The target is a CarD-like/TRCF RNAP-interacting domain-containing protein from Paenibacillus.

Target sequence: MNGIKAGEMVFYPLHGVGLLEEKVTRLYEDKEKDYFKVYFEELKMDIFIPEDSAEQQGIRPLTSQDMLEQSQIHFFEKFCELPLLAFERKKLLDLKLKTGDIFCVTEVIRDLVCAPQYELKLGFQDKLLLEAACKLLKNELMYVLDLSDEKASDILKEMMKKRLKYK

Starting nanobody, numbered sequentially along the chain: QVQLVESGGGLVQAEGSLRLSCLVSGDLSAAKLGGWYRQAPGKQREFVARINSDGETGYADSVRGRFTISKDNSKKTLYLQMGSLQPEDTAVYYCRLLRNPKYWGQGTQVTVSS

This is the structural model for those sequences.
């Protein structure tokens, strides 16, 4: 969170990309605490995030274009097999998404897309996790690469199609 | 590529008004968020106002009730109407389209004399 200024975009695993509007001080339990006031367009609302827990919650600056490109390369590396038990699989993937790490987000997408290659059938919860991960990555593509919603969606769809053609 | 050109700044007396304009070379109607920011000498850049694609607005506490952000998609222009100006509003004002977070314009100077 160091060096993030008003007007810069941040990534929050719970809500995706948001605009850091200002840092505000509020009283909480009779103590002054600092909060990031972040606007999330998808929610159409401001969220106040405690500064002292923001990094633990996975809040970060947007990924650099270079790191985003590296994560896309990582997407085409050999996938990891997911746990066969649905509960363990959900727990693992939830943890990865909560880290806020762009490489973890791309791994969730990659490993779910590749699961049929070793005959793991995706259930309803897996499809929800895939949709959530794709939405997070799409939003970051939009803001990092200055793309329209449609262009970012097309890039993501093309990446997933290409992945199906690889081992 | 989107280019942003701010204008409308100047010297004004306290309690005065100014209207800032931001001409956008791209499609303003496609932007998810538009915004105004300012930076006073020796201070960090701060948020002033934002407007989303539906026209919903948000303001910094320091300017709420005095400033109004708006946009005109047909003119590709983002506006900031500033009223009841005070010396502490003195700053370089920047507009920004949030589809393009790497670009800041050169800004327009607003100076409020006491």
């Amino acid at each position: 969170m160091n060096g993030i200024k008003a007007g810069e975009m941040v990534f929050y695993p719970l809500h995706g990309v948001g605009l850091l509007e200002e840092k505000v001080t509020r009283l909480y339990e009779d103590k002054e605490k600092d909060y990031f006031k972040v606007y999330f367009e998808e929610l159409k609302m401001d969220i106040f995030i405690p500064e002292d827990s923001a990094e633990q919650q996975g809040i970060r600056p947007l990924t650099s274009q270079d790191m985003l490109e590296q994560s896309q390369i990582h997407f085409f590396e050999k996938f990891c097999e997911l746990p066969l038990l649905a509960f363990e699989r959900k727990k693992l993937l939830d943890l990865k998404l909560k880290t806020g790490d762009i490489f973890c987000v791309t791994e969730v997408i990659r490993d779910l897309v590749c699961a049929p290659q070793y005959e793991l059938k995706l259930g309803f919860q897996d499809k929800l996790l895939l949709e959530a991960a794709c939405k997070l990555l799409k939003n970051e593509l939009m803001y990092v690469l200055d793309l329209s919603d449609e262009k970012a969606s097309d890039i993501l769809k093309e990446m997933m199609k290409k992945r199906l053609k690889y081992k | 590529q989107v280019q942003l050109v701010e204008s409308g700044g100047g010297l004004v007396q306290a309690e005065g008004s100014l209207r800032l304009s931001c001409l956008v070379s791209g499609d303003l109607s496609a932007a998810k968020l538009g915004g105004w920011y300012r930076q006073a000498p020796g201070k960090q850049r701060e948020f002033v106002a934002r407007i989303n694609s539906d026209g919903e607005t948000g303001y910094a506490d320091s300017v709420r009730g005095r400033f109004t952000i708006s946009k005109d998609n047909s003119k590709k222009t983002l506006y900031l109407q500033m009223g009841s100006l005070q010396p502490e509003d003195t700053a370089v004002y920047y507009c920004r389209l949030l589809r393009n977070p790497k670009y800041w314009g050169q800004g327009t100077q607003v100076t409020v004399s006491s």

Nothing here is measured in a lab: both the structures and the outcomes are computed predictions.

## Design 1: position 100

Q: Should the binder's asparagine 100 to phenylalanine substitution go into affinity maturation?

A: No; it is predicted to undermine binding. Asn100, in the CDR3 loop, rests against the target's Asp146, which phenylalanine only grazes. A greasy ring is probably a poor neighbour for that carboxylate. A new hydrogen bond from the binder's Arg45 to the backbone of target Ala6 does not rescue the design.

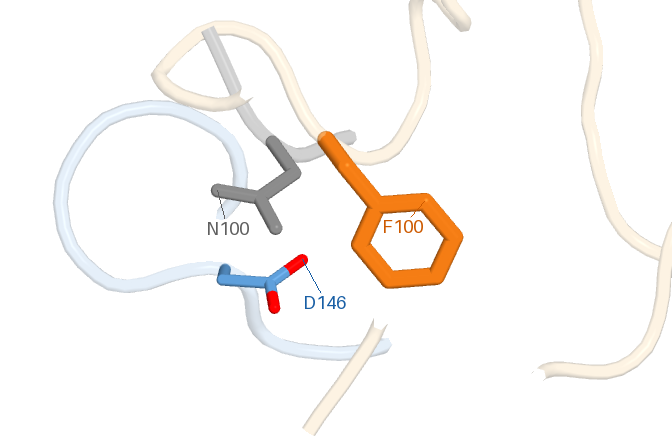
Asparagine 100 to phenylalanine beside target Asp146, with the old side chain gray, the new one orange and the target blue. The close-ups each come from a single predicted structure, whose polar contacts are dashed; a bond that most other predictions lack is treated as absent in the text.

## Design 2: position 52

Q: Does asparagine 52 to valine disrupt the binder's association with the target?

A: Yes, modelled association suffers. Asn52, in CDR2, hydrogen bonds to the target's Tyr39. Valine's side chain cannot do that, which may explain the loss, though the variant's placement is too uncertain to check.

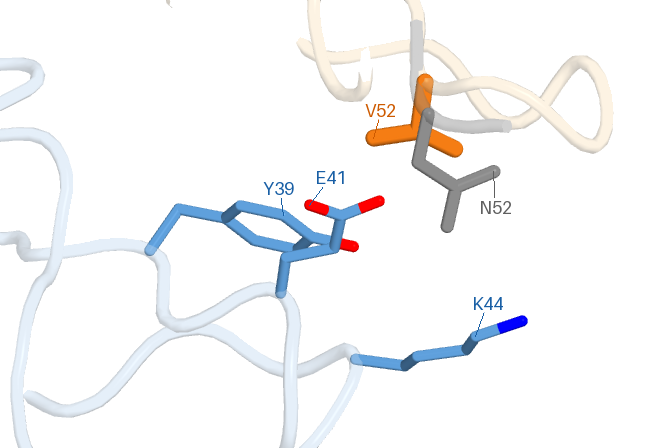
Asparagine 52 to valine, with target Tyr39, Glu41 and Lys44.

## Design 3: position 59

Q: Is tyrosine 59 to histidine likely to harm binding?

A: No, it is predicted to be neutral, and tyrosine stays. This CDR2 residue only brushes the target's Glu22 and Lys37, and histidine still brushes Lys37, so little seems to be at stake. A salt bridge appears between binder Arg96 and target Glu8, without net benefit.

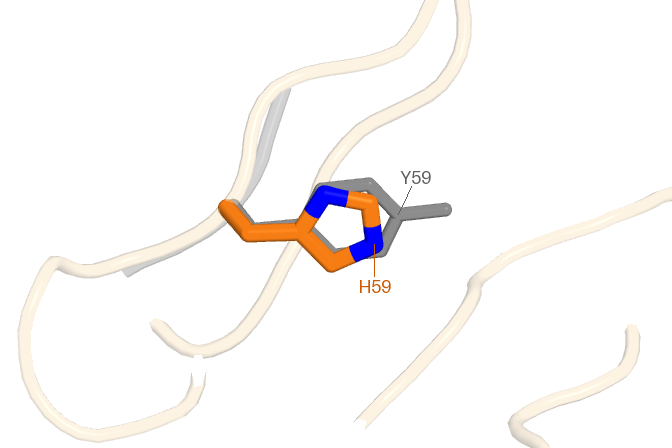
Tyrosine 59 to histidine, with no target residue near enough to draw.

## Design 4: position 50

Q: Should arginine 50 to threonine be carried forward?

A: No; predicted binding falls sharply. Arg50, in CDR2, forms salt bridges with the target's Glu21 and Asp46 and leans on its Tyr39. With threonine, no reliable complex emerges, probably because a short, neutral side chain can neither reach nor balance those acids.

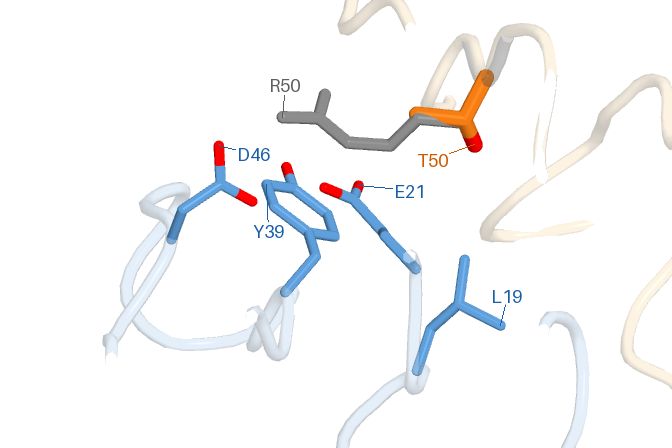
Arginine 50 to threonine, laid onto the earlier pose, with target Leu19, Glu21, Tyr39 and Asp46.

## Design 5: position 54

Q: Does aspartate 54 to histidine disrupt association?

A: Yes, association is predicted to weaken. Asp54, in CDR2, makes a salt bridge with the target's Lys44. Removing its negative charge is a plausible cause, although the histidine variant cannot be placed with confidence.

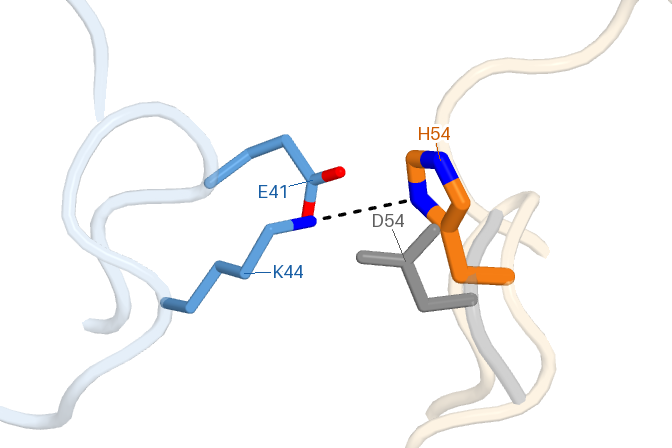
Aspartate 54 to histidine, with target Glu41 and Lys44.

## Design 6: position 58

Q: Is glycine 58 to serine likely to harm binding?

A: No, it is predicted to help, and this becomes the best design so far. Gly58, in CDR2, has no lasting contact, whereas serine hydrogen bonds to the target's Lys37. Nearby, binder Asn52 settles against target Tyr39, and binder Ser53 gains hydrogen bonds to target Glu41 and Lys44. The binder's Asp61 also stops crowding the similarly charged target Glu22. The small hydroxyl may help seat the whole loop.

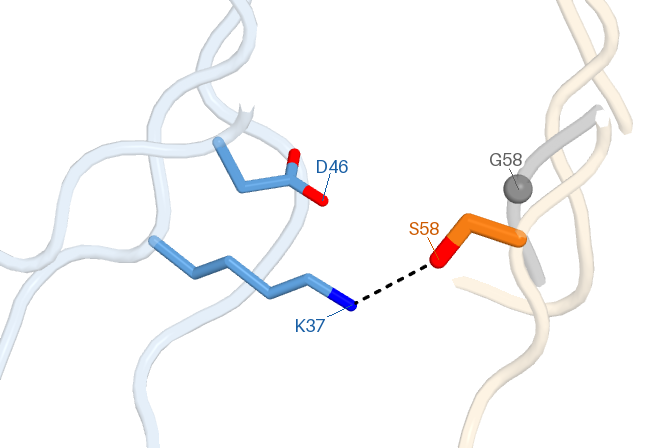
Glycine 58 to serine, with target Lys37 and Asp46.

## Design 7: position 99

Q: Should arginine 99 to tyrosine join Ser58 in the binder?

A: No; it is expected to weaken binding. Arg99, in CDR3, forms a salt bridge with the target's Asp146. Uncharged tyrosine hardly reaches that residue, so the lost attraction is the likely cost in this setting.

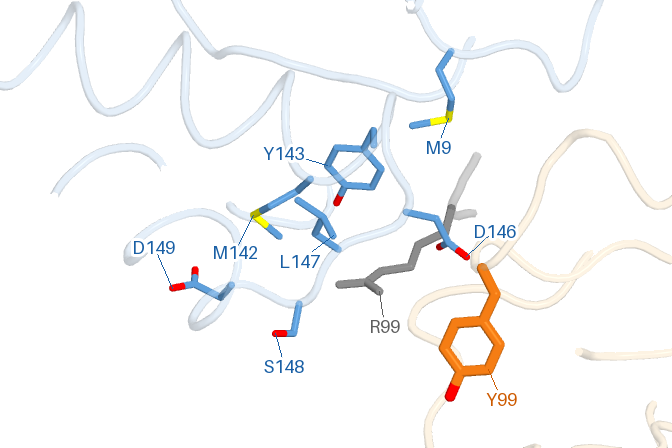
Arginine 99 to tyrosine, with target residues including Met9, Tyr143, Asp146 and Asp149.

## Design 8: position 50

Q: Does arginine 50 to serine disrupt association?

A: Yes, severely, according to the prediction. Serine offers neither the charge that pairs with target Glu21 and Asp46 nor the length that lies along Tyr39, which may be why the binder finds no convincing position.

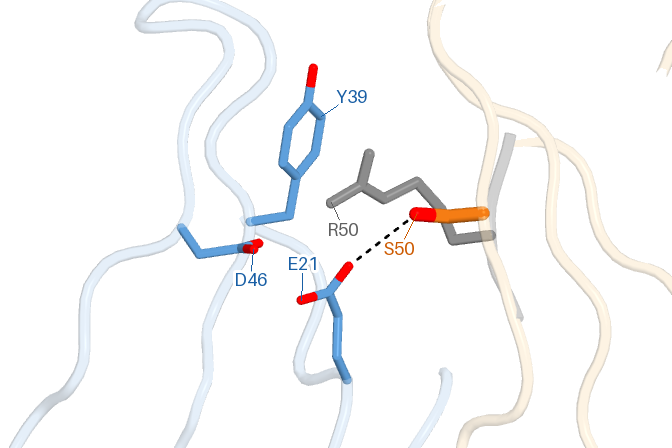
Arginine 50 to serine, with target Glu21, Tyr39 and Asp46.

## Design 9: position 50

Q: Is arginine 50 to asparagine likely to harm binding?

A: Yes, the predicted harm is large, and the binder's placement becomes unreliable. An amide can donate hydrogen bonds, but polarity alone apparently cannot replace arginine's salt bridges to target Glu21 and Asp46.

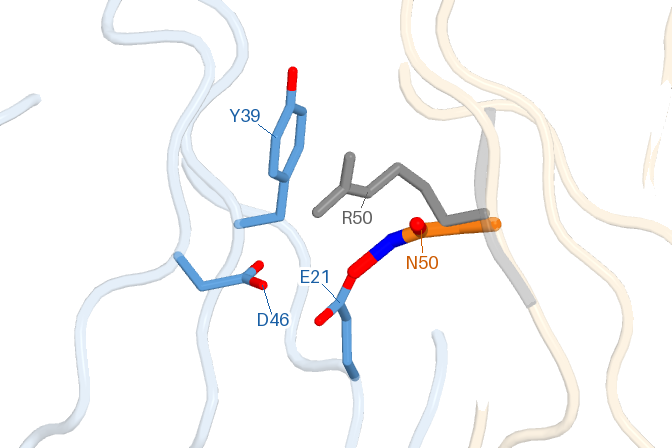
Arginine 50 to asparagine, with target Glu21, Tyr39 and Asp46.

## Design 10: position 100

Q: Should asparagine 100 to leucine go into affinity maturation?

A: No; computed binding is far worse. In the best design so far, Asn100 has no persistent contact with the target, and leucine makes none either. The contacts do not explain this result.

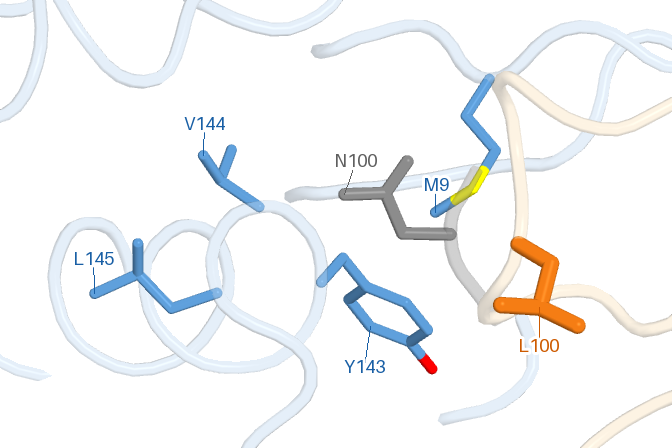
Asparagine 100 to leucine, with target Met9, Tyr143, Val144 and Leu145.

## Design 11: position 54

Q: Does aspartate 54 to tyrosine disrupt association?

A: Yes, modelled association declines. Here Asp54 rests against the target's Lys44. Tyrosine keeps that contact and adds a hydrogen bond, while binder Ser53 loses its own bond to Lys44. Taken with the histidine result, this suggests the lysine prefers a small acidic neighbour to a ring.

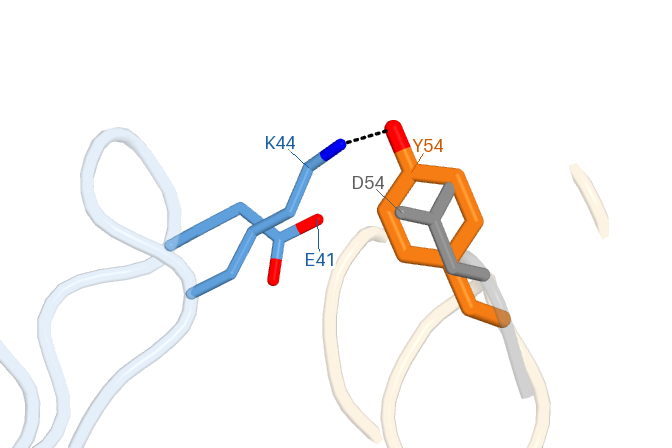
Aspartate 54 to tyrosine, with target Glu41 and Lys44.

## Design 12: position 52

Q: Is asparagine 52 to tyrosine likely to harm binding?

A: Yes, it is predicted to be very harmful. Asn52 both hydrogen bonds to and nestles against the target's Tyr39, and the variant yields no trustworthy arrangement. Since valine also does worse, the site seems to need a compact polar group.

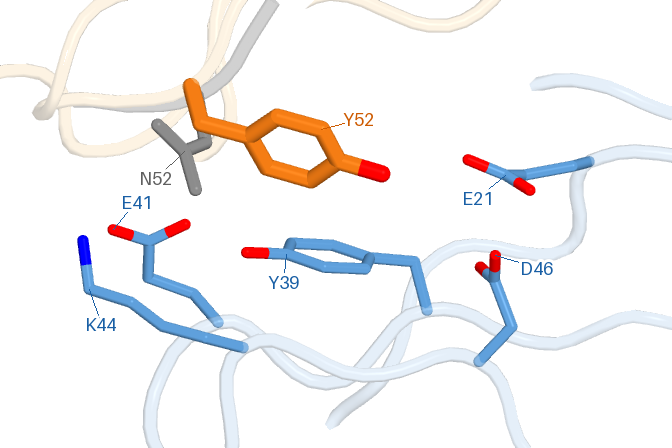
Asparagine 52 to tyrosine, with target Glu21, Tyr39, Glu41, Lys44 and Asp46.

## Design 13: position 50

Q: Should arginine 50 to threonine be adopted now that the binder carries Ser58?

A: No; predicted binding again drops steeply, leaving no dependable pose. Ser58 evidently cannot make up for arginine's pairing with target Glu21 and Asp46.

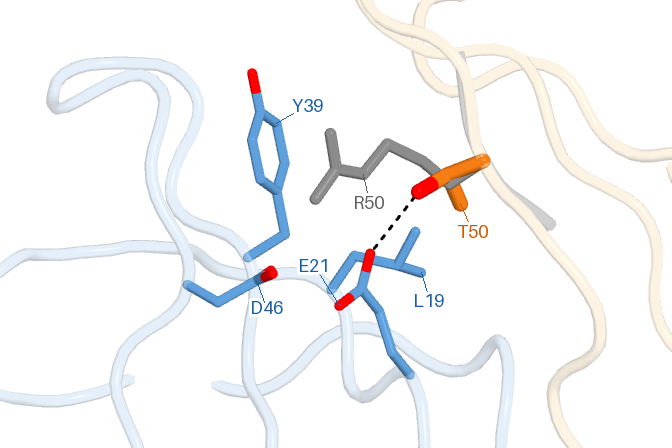
Arginine 50 to threonine, with target Leu19, Glu21, Tyr39 and Asp46.

## Design 14: positions 33, 96, 99 and 101

Q: Does combining leucine 33 to valine, arginine 96 to threonine, arginine 99 to tyrosine and proline 101 to lysine disrupt association?

A: No, association is predicted to improve, and all four enter the best design so far. In CDR1, Val33 meets target Tyr39 and Glu41, where leucine had no stable contact. In CDR3, position 96 gives up a hydrogen bond to the backbone of target Gly7, and position 99 loses its salt bridge to target Asp146.

Other binder residues take up those partners. Unlike proline, Lys101 lies against Asp146 and bonds to it through the backbone. Asn100 also touches Asp146, and Lys102 hydrogen bonds to Gly7's backbone. This rearrangement may explain why Tyr99, unfavorable alone, is tolerated, but no single substitution can take the credit. The gain comes despite binder Arg50 sitting near the positive target Lys37.

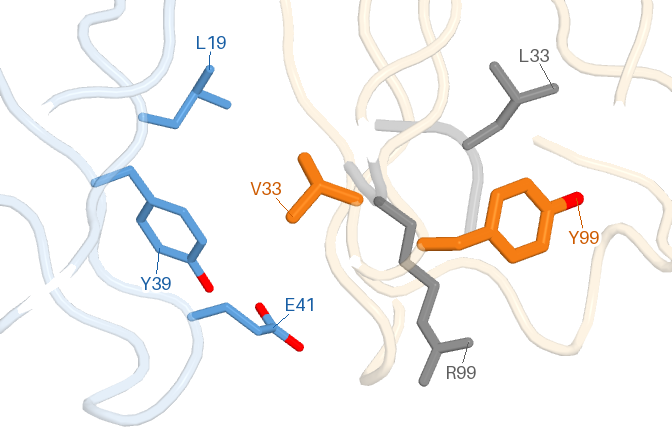
Leucine 33 to valine and arginine 99 to tyrosine, with the old binder laid onto the new pose beside target Leu19, Tyr39 and Glu41.

## Design 15: positions 33, 56, 96 and 102

Q: Are valine 33 to isoleucine, glutamate 56 to aspartate, threonine 96 to arginine and lysine 102 to leucine together likely to harm binding?

A: No, the set is predicted to be neutral, and it is not kept. Ile33 retains target Tyr39 and trades Glu41 for Leu19, which Arg96 now touches too. Leu102 exchanges lysine's contacts with target Gly7 and Leu19, including the hydrogen bond, for packing against Glu8 and Met9. Position 56, in CDR2, stays unengaged. Gains and losses may simply cancel.

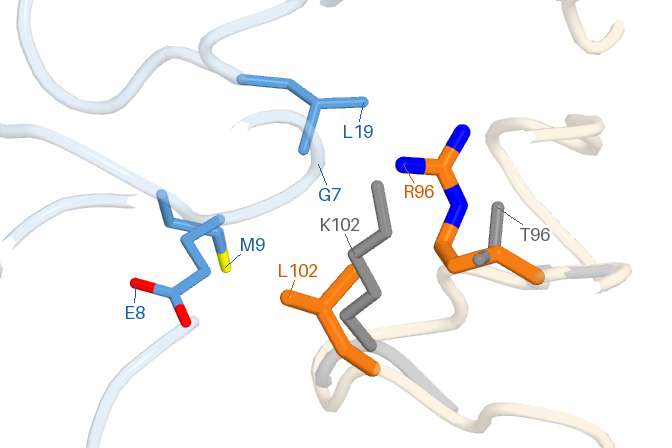
Lysine 102 to leucine and threonine 96 to arginine, with target Gly7, Glu8, Met9 and Leu19.

## Design 16: positions 33, 58, 99 and 102

Q: Should valine 33 to leucine, serine 58 to glycine, tyrosine 99 to arginine and lysine 102 to leucine go forward together?

A: They are optional; predicted binding is about the same, so the best design so far stands. Arg99 regains its salt bridge with target Asp146. Leu33 keeps target Tyr39 but loses Glu41, and Leu102 covers target Gly7 and Leu19 without lysine's hydrogen bond. Ser58 only skims target Lys37 and Asp46 in this background, so removing it may cost little.

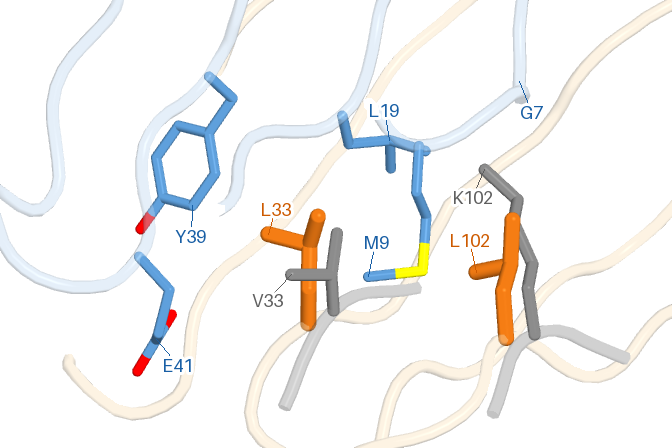
Lysine 102 to leucine and valine 33 to leucine, with target Gly7, Met9, Leu19, Tyr39 and Glu41.

## Design 17: position 33

Q: Does valine 33 to alanine disrupt association?

A: No, modelled association strengthens, and alanine is kept. Valine presses on target Tyr39 and Glu41, while alanine just grazes Tyr39. Elsewhere, binder Lys32 gains a hydrogen bond to target Tyr143, binder Asp61 forms a salt bridge with target Arg26, and binder Arg50 no longer crowds target Lys37. Binder Ser53 does lose its bond to target Glu41. Less bulk may let the surrounding interface fit better.

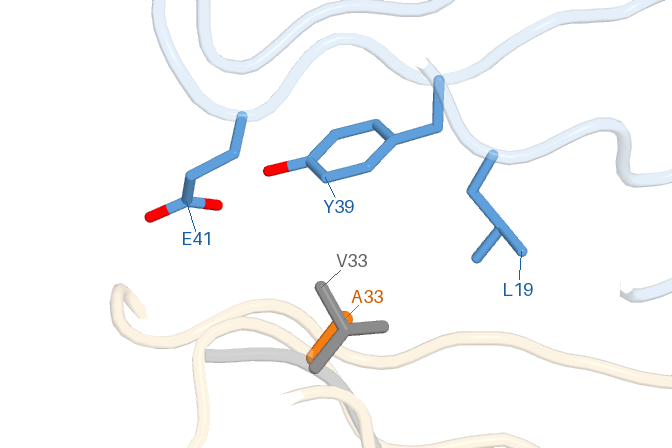
Valine 33 to alanine, with target Leu19, Tyr39 and Glu41.

## The resulting binder

Design 17 is the best overall, with a confidently modelled interface and far better predicted binding than the start. It carries Ala33, Ser58, Thr96, Tyr99 and Lys101.

Final sequence: QVQLVESGGGLVQAEGSLRLSCLVSGDLSAAKAGGWYRQAPGKQREFVARINSDGETSYADSVRGRFTISKDNSKKTLYLQMGSLQPEDTAVYYCTLLYNKKYWGQGTQVTVSS

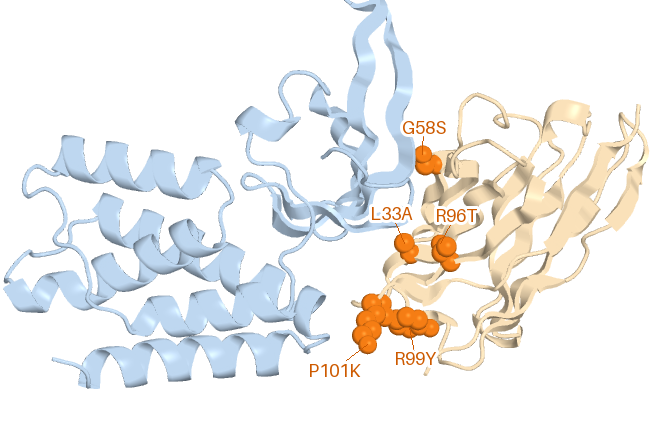
The final complex, with the target pale blue, the binder pale orange and side chains that differ from the start as orange spheres.

## What this target wants

The predictions favor a polar CDR2 built around Arg50, whose long, positive side chain pairs with target Glu21 and Asp46. Around it, they favor small polar residues: Asn52 for target Tyr39, Ser53 and acidic Asp54 for target Lys44, and Ser58 for target Lys37. In CDR1, Lys32 reaches target Glu41 and Tyr143, and alanine does better than valine at position 33.

In the modelled CDR3, Asn100 and Lys101 meet the target around Asp146, while Leu98 and Lys102 cover target Met9, Gly7 and Leu19. The framework adds aromatic packing from Tyr37, Phe47 and Trp104, plus Asp61's salt bridge, though no substitution tests these.

The predictions argue against short neutral residues at binder position 50, valine or tyrosine at 52, rings at 54 and bulky hydrophobic residues at 100. Positions 96, 99 and 102 look more flexible, but changes there are best judged in combination with their neighbours.